An exposed β-sheet poses an awkward chemical problem for a binder, because side chains that prefer burial lie beside others that prefer water. The site considered here, on the chaperone NapD from Azospirillaceae, mixes aliphatic and aromatic groups with hydroxyls, histidines and charged residues. A partner has to cover the nonpolar surface while compensating any polar group it removes from solvent.

The target sequence is: MTAPPTRPDTAAGELHIASLLVQVRPDREAAVRTALAAMPGTEIALQERAKMVVTLEGPDEGWIAGRMSDIQHLDGVLAALLVFHHAGPAEAGAI

The starting design, a helical minibinder of 64 residues, is: SRRIKILLKILAAGLKVADEDFEEDFKEEIKKYAEDPKEYEELLKVFEEHKDEFKEFYKKIKNQ

Predicted starting complex, target first:
């Protein structure tokens, strides 16, 4: 089994959307923002100084948990709190 | 999906809500965001389907 693709497979399964409230060290804001921007399925919905609302989109709870762990272990991340989680049918092309 | 992410972004932007007014105030913000009536109805439908989840999300981000 190869590593998972950079974007979750949404062809036939569920899609999970989660949001994290991420607290970062003030002197690491730019570095953390750059690291988050490089993570597939990860978006910064809002940043207010050292607090970021980060949205995750992936195929299952395990993927979400793994990305949360990746974010929690970024240098400069003080906390990453799960504040929203939704699972539903994949909606590729929705909106 | 994209609509759920849009709603999360609107809430995260610091929507100020009293307890009983949360739903009406958020609906007004959706109306301001939507580019046309069809988009408004689609966003509103997703909001209503997940209303309790969005309310809890808002409370958590507002308290942080």
């Amino acid at each position: 089994m190869t590593a998972p693709p950079t974007r979750p497979d949404t062809a036939a399964g569920e899609l999970h959307i989660a949001s994290l409230l991420v607290q970062v060290r003030p002197d690491r804001e730019a570095a953390v923002r750059t690291a988050l921007a490089a993570m597939p399925g990860t978006e910064i919905a809002l940043q207010e100084r050292a607090k970021m609302v980060v949205t995750l989109e992936g195929p299952d709870e395990g993927w979400i948990a793994g990305r949360m762990s990746d974010i929690q272990h970024l240098d400069g991340v003080l906390a990453a709190l799960l504040v929203f989680h939704h699972a539903g049918p994949a909606e590729a092309g929705a909106i | 999906s994209r609509r759920i992410k849009i709603l999360l972004k609107i809430l995260a932007a610091g929507l100020k809500v009293a307890d009983e007014d949360f739903e009406e105030d958020f609906k007004e913000e959706i109306k301001k965001y939507a580019e046309d009536p069809k988009e408004y109805e689609e966003l509103l439908k997703v909001f209503e389907e997940h209303k309790d989840e969005f309310k809890e999300f808002y409370k958590k981000i507002k308290n942080q």

All structures and outcomes described here are computed, and none has been confirmed by experiment. Each trial makes one or more swaps in the best design so far, called the parent, and is judged against it.

Trial 1 makes the swap Glu53Gln in helix 3 of the binder. The starting design cannot be placed reliably on the target, so the glutamate has no assignable contacts. The variant shows essentially unchanged predicted binding. Its placement is also uncertain, and the starting design remains the parent.

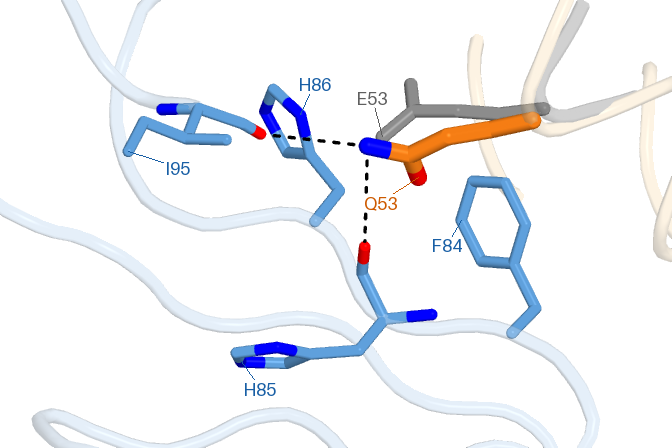
Glu53Gln is shown with target Phe84, His85, His86 and Ile95, with the old side chain gray, the new one orange and the target's residues blue. In every panel, a dashed line is a polar contact in that particular model; a bond that most other predictions lack is treated as absent in the text.

In trial 2 the binder is changed by Arg3Tyr + Gln64Asn, in helix 1 and at the C-terminus, again with no known contacts beforehand. What follows is an enhancement of predicted binding, and the variant becomes the parent. The complex now has a defined arrangement, in which binder Asn64 rests against target Leu21 and forms a backbone hydrogen bond to target Lys51, while Tyr3 finds no consistent partner. The asparagine may anchor the chain end, although the paired swaps cannot be credited separately.

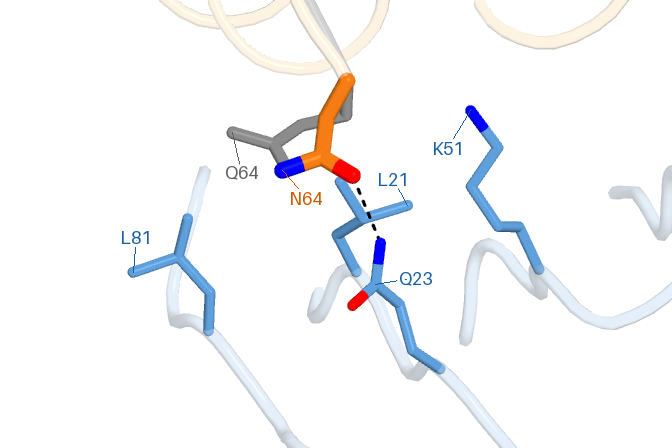
Gln64Asn is shown with target Leu21, Gln23, Lys51 and Leu81.

Trial 3 applies Phe54Gln + Ile61Met to helix 3, where Phe54 lies against target Phe84 and Ile61 grazes target Val53 and Val83. The variant is expected to bind far more weakly than the parent and is discarded. It no longer has a dependable placement. Replacing an aromatic contact with a polar amide is a plausible cause, but the methionine may contribute.

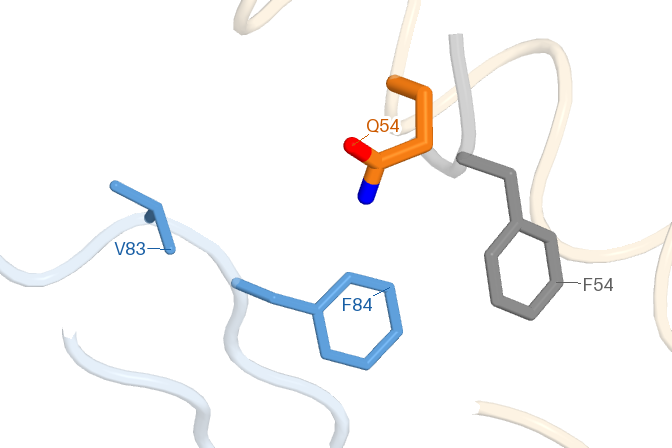
Phe54Gln is shown with target Val83 and Phe84, with the variant laid onto the parent's pose.

Trial 4 tests Ile61Glu alone, at the same light contact with target Val53 and Val83. The computed verdict is greatly reduced binding, and the parent stands. The arrangement of the complex becomes uncertain, probably because a carboxylate beside valines gives up hydration without gaining a polar partner. Even a marginal contact can restrict the chemistry a position accepts.

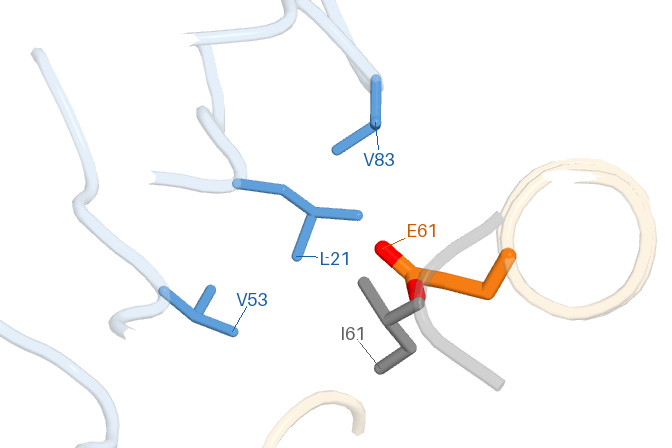
Ile61Glu is shown with target Leu21, Val53 and Val83.

Trial 5 combines Leu8Pro + Glu53Val. Binder Leu8, in helix 1, presses on target Phe84, while Glu53 skims target Phe84, His85 and His86. The model indicates severely impaired binding, so neither swap is kept. No new contacts can be assigned. Proline lacks the amide hydrogen needed within a helix and is the likelier culprit, though the valine is not tested separately.

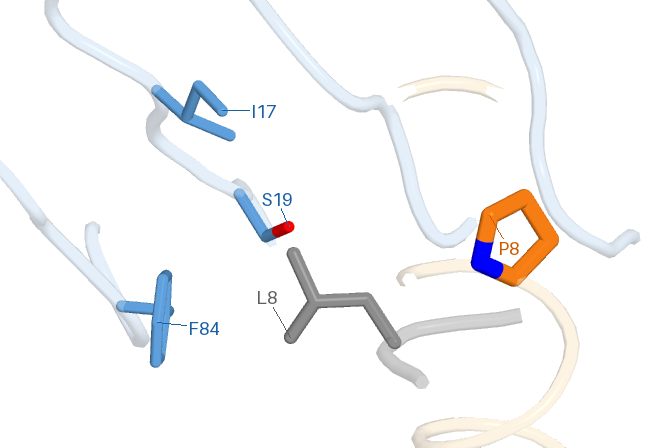
Leu8Pro is shown with target Ile17, Ser19 and Phe84, with the variant superimposed on the parent's pose.

Trial 6 brings in Asp21Asn + Phe57Tyr. Asp21, in helix 2, has no regular contact with the target, whereas Phe57, in helix 3, covers target Ser19, Val53, Val83 and Phe84. Introducing the pair increases predicted affinity, and both swaps are carried forward. Asn21 remains unengaged, Tyr57 keeps the same neighbours, and binder Ile61 now settles against target Val53. A hydroxyl-bearing ring may suit a patch that mixes serine with nonpolar residues, but removing the charge at position 21 could also matter.

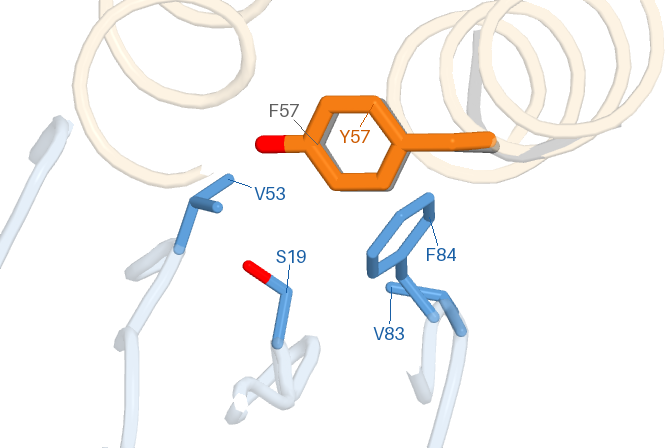
Phe57Tyr is shown with target Ser19, Val53, Val83 and Phe84.

Trial 7 makes Ala12Glu + Phe54Tyr. Ala12, in helix 1, sits against target Ala45 and Val53, and Phe54 against target Phe84. The variant shows poorer predicted binding and is set aside. Its position on the target is unresolved. A larger, charged side chain may fit badly in the alanine's nonpolar niche, although the added hydroxyl at position 54 cannot be excluded as a cause.

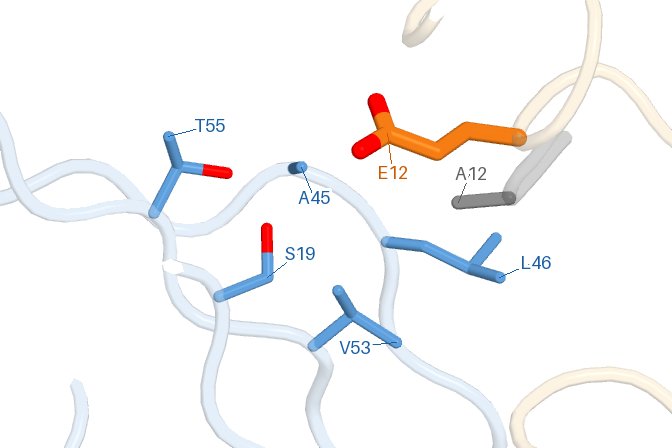
Ala12Glu is shown with target Ser19, Ala45, Leu46, Val53 and Thr55.

In trial 8 the binder is again changed by Glu53Gln, with the glutamate now brushing target Phe84 and His85. Modelled binding is enhanced, giving a new parent. Gln53 lies against target Phe84 and hydrogen-bonds to the backbone of His85. Elsewhere, binder Leu15 gains contact with target Leu46, and binder Lys5 loses its packing against target Ile17 and Glu57. The benefit may arise because an amide can donate a hydrogen bond, which a carboxylate cannot. The same swap was neutral in trial 1, suggesting that it helps only once the binder is seated.

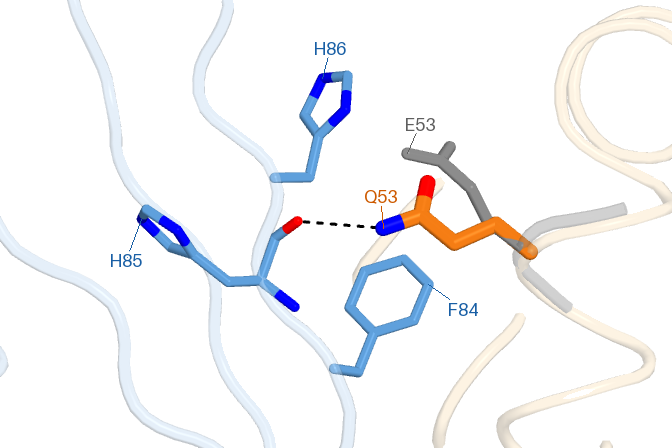
Glu53Gln is shown with target Phe84, His85 and His86.

Trial 9 applies Lys9Leu + Gln53Asp. Lys9, in helix 1, forms a salt bridge with target Glu43, and Gln53 engages target Phe84 and His85. Binding is expected to be much weaker than that of the parent, which is retained. Leu9 meets target Ala45 in place of the salt bridge, and Asp53 still touches Phe84 but lacks the hydrogen bond. Binder Lys5 regains target Ile17, while binder Leu15 leaves target Leu46 and Ile61 loses a backbone hydrogen bond to target Lys51. The lost polar interactions probably outweigh the new packing, with each swap's share unknown.

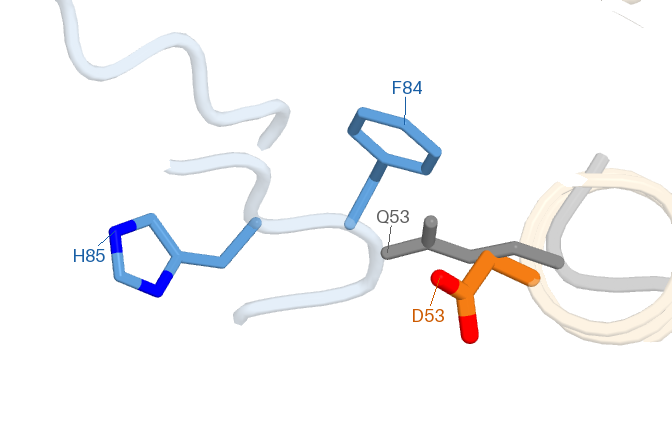
Gln53Asp is shown with target Phe84 and His85.

Trial 10 combines Ser1Ala + Ile4Glu + Lys62Pro. Binder Ser1 lightly contacts target Leu15, Ile17, Pro89 and Glu91; Ile4, in helix 1, nestles against target Ile17, Phe84 and His86; and Lys62, in helix 3, just reaches target Lys51. The verdict is sharply reduced predicted binding, and the swaps are dropped. No reliable complex emerges. Either a charge in the isoleucine's largely nonpolar surroundings or a proline in the helix could account for this.

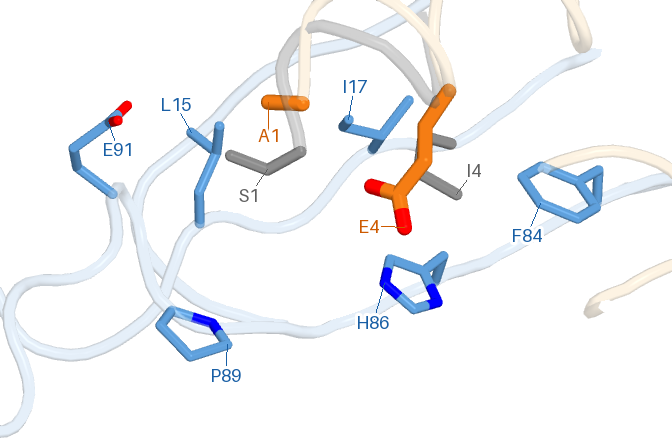
Ile4Glu and Ser1Ala are shown with target Leu15, Ile17, Phe84, His86, Pro89 and Glu91.

Trial 11 makes Ile4Pro + Ala12Leu + Leu15Met. In the parent, Ile4 contacts target Ile17, Phe84 and His86, Ala12 contacts target Val53, and the loop residue Leu15 contacts target Leu46. The model returns heavily impaired binding, leaving the parent in place. The variant cannot be positioned with confidence. Proline may distort helix 1 and leucine may crowd the alanine's space, but these effects are not separable.

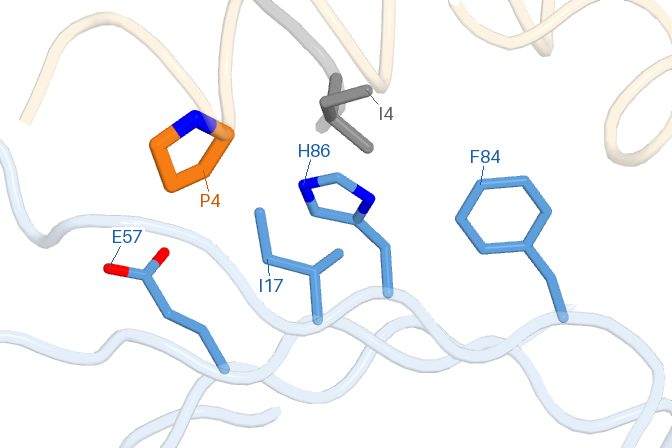
Ile4Pro is shown with target Ile17, Glu57, Phe84 and His86, with the variant overlaid on the parent's pose.

Trial 12 pairs Ser1Lys + Tyr57Ile, altering the loosely held N-terminus and the ring that spans target Ser19, Val53, Val83 and Phe84. Introducing them greatly decreases predicted affinity, and neither is kept. The binding geometry is left undefined. A short, branched isoleucine probably cannot cover the surface that a ring does, though the lysine may share responsibility.

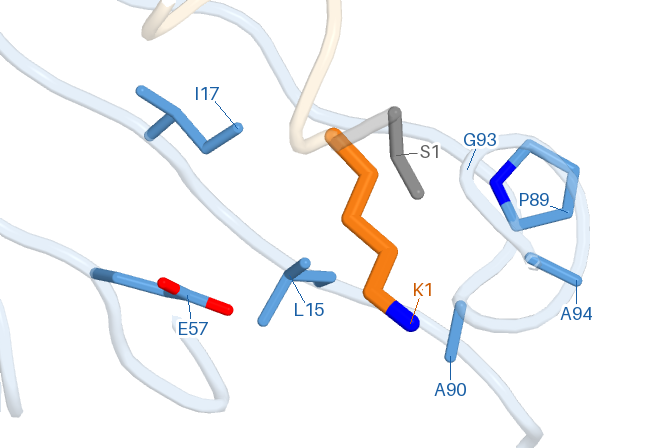
Ser1Lys is shown with target Leu15, Ile17, Glu57, Pro89, Ala90, Gly93 and Ala94.

Trial 13 tests Ser1Asp alone, where the serine grazes target Leu15, Ile17, Pro89 and Glu91. The variant shows poorer computed binding and is not adopted. Asp1 keeps these light contacts except the one with Glu91, and binder Leu15 separates from target Leu46. Repulsion between carboxylates is a reasonable inference, which the earlier alanine and lysine cannot test because they came with other swaps.

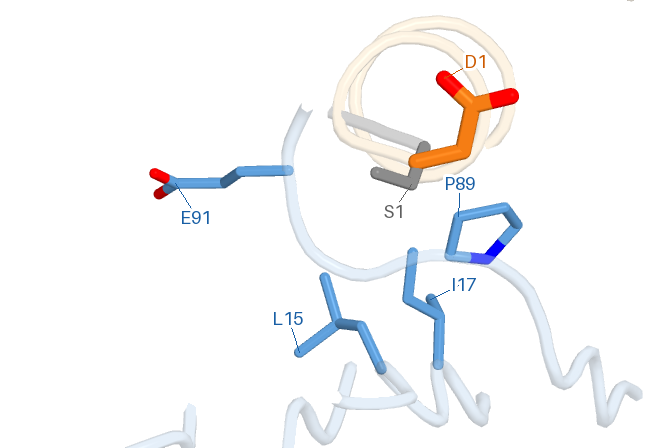
Ser1Asp is shown with target Leu15, Ile17, Pro89 and Glu91.

In trial 14 the binder is changed by Leu15Thr + Tyr57Phe, at the loop contact with target Leu46 and the ring over target Ser19, Val53, Val83 and Phe84. An impairment of predicted binding follows, so the parent stays. Thr15 has no lasting contact, Phe57 keeps the ring's neighbours, and the backbone hydrogen bond to target Lys51 passes from binder Ile61 to Asn64. Together with trial 6, this is consistent with a preference for tyrosine, although neither trial isolates it.

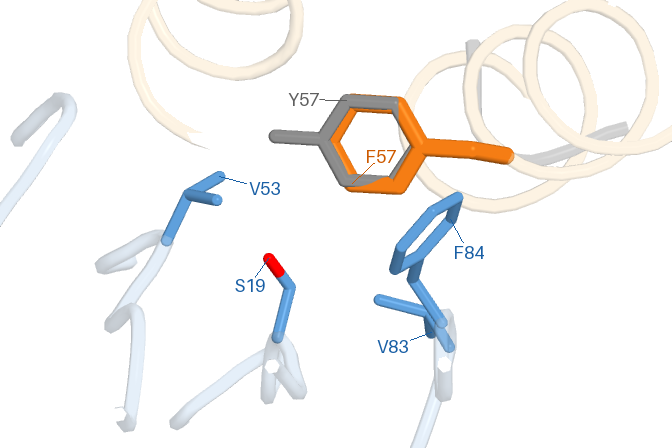
Tyr57Phe is shown with target Ser19, Val53, Val83 and Phe84.

Trial 15 makes Arg2Asn in the binder's N-terminal loop, where the arginine has no stable target partner. The variant is expected to bind more strongly than the parent and replaces it. Asn2 makes only glancing contact with target Leu15, Ile17 and Gly93. A small neutral residue may be easier to accommodate here, but such faint contacts do not fully explain the gain.

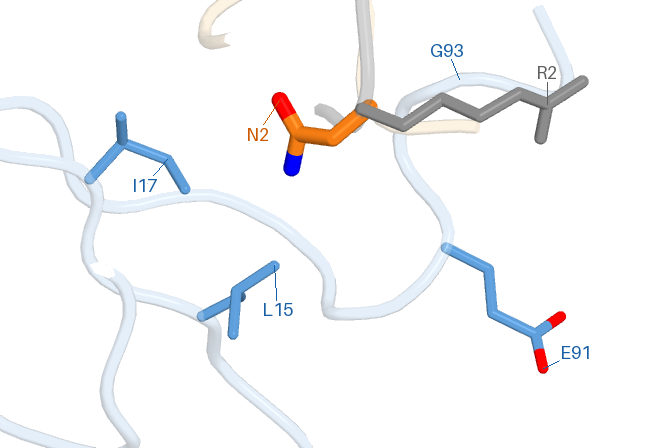
Arg2Asn is shown with target Leu15, Ile17, Glu91 and Gly93.

Trial 16 combines Ala13Gln + Leu15Lys + Phe26Met. Ala13 in helix 1 and Phe26 in helix 2 have no persistent target contacts, while binder Leu15 leans on target Leu46. The computed verdict is improved binding, and all three swaps enter the parent. Gln13 hydrogen-bonds to the backbone of target Ala45, Lys15 and Met26 are unengaged, and binder Lys9 loses its salt bridge with target Glu43. The new hydrogen bond may drive the gain, though it is not tested alone. Neither the Leu46 contact nor that salt bridge appears indispensable.

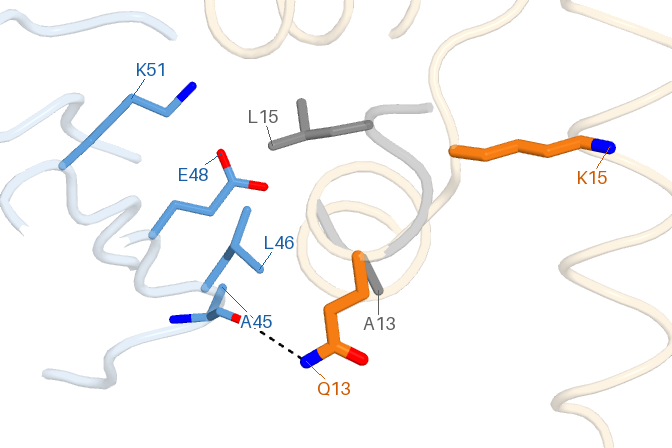
Ala13Gln and Leu15Lys are shown with target Ala45, Leu46, Glu48 and Lys51.

Trial 17 applies Asn2Arg + Leu8Ile, where Asn2 brushes target Leu15 and Leu8 lies against target Thr55 and Phe84. The model indicates impaired binding, and the pair is rejected. Arg2 skims target Gly93, and Ile8 keeps the leucine's partners. Binder Lys5 and Lys9 regain target Ile17 and Glu43 respectively, while Tyr57 trades packing against target Val53 for a hydrogen bond to target Ser19. Reversing the swap of trial 15 probably contributes, and β-branched isoleucine may suit the helix less well than leucine.

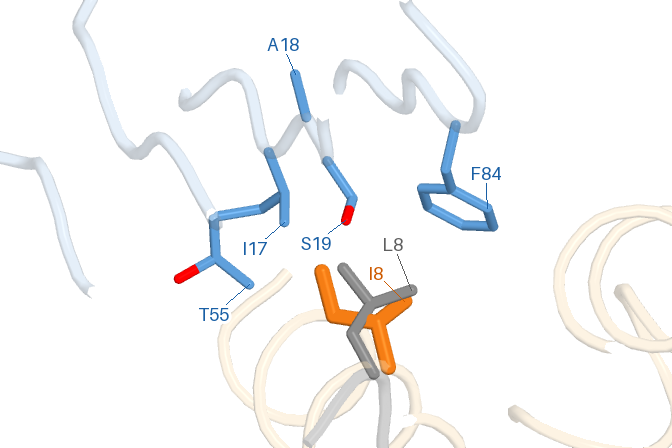
Leu8Ile is shown with target Ile17, Ala18, Ser19, Thr55 and Phe84.

Trial 18 tests Pro37Glu, at a position in helix 3 that does not engage the target. Introducing it leaves predicted affinity about the same, and the parent is kept. The glutamate is likewise away from the interface, which probably explains the lack of effect.

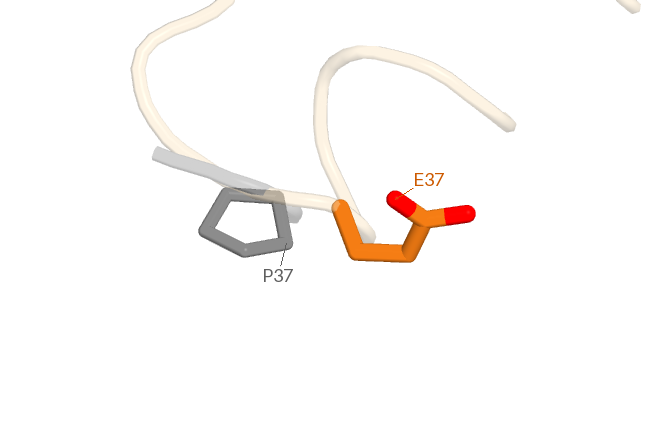
Pro37Glu is shown with no target residue close enough to be drawn.

The best design overall is therefore the product of trial 16, which is predicted to bind far better than the starting design, through a confidently modelled interface. It carries Arg2Asn + Arg3Tyr + Ala13Gln + Leu15Lys + Asp21Asn + Phe26Met + Glu53Gln + Phe57Tyr + Gln64Asn.

Its sequence is: SNYIKILLKILAQGKKVADENFEEDMKEEIKKYAEDPKEYEELLKVFEEHKDQFKEYYKKIKNN

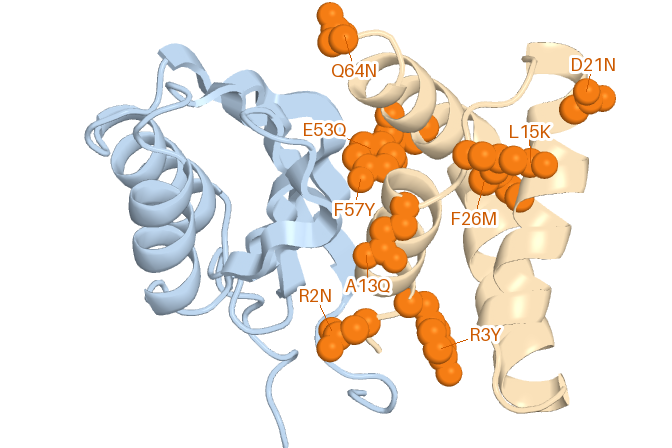
The whole final complex is shown with the target pale blue, the binder pale orange and the side chains that differ from the start as orange spheres.

The predictions favor a binder that lays helices 1 and 3 across the sheet and surrounds target Phe84 with aliphatic residues at binder positions 4 and 8 and aromatic rings at 54 and 57. The ring at 57, tentatively best as tyrosine, also reaches target Ser19, Val53 and Val83. A small Ala12 and a nonpolar Ile61 cover target Val53, while binder Lys9, Lys60 and Asn64 rest against target Ala45, Val83 and Leu21 respectively.

Around this core, the predictions favor neutral amides: glutamines at binder positions 53 and 13 to reach the backbone of target His85 and Ala45, and asparagine over arginine at position 2. Binder Lys5 supplies a positive charge for target Glu43 and Glu57, although no trial varies it, and Ile61 adds a backbone hydrogen bond to target Lys51. The clearest features to avoid are acidic side chains at binder positions 1, 53 and 61. Combined swaps also argue, less directly, against acids at 4 and 12, bulk at 12, loss of either aromatic ring, and proline in the helical segments that meet the target.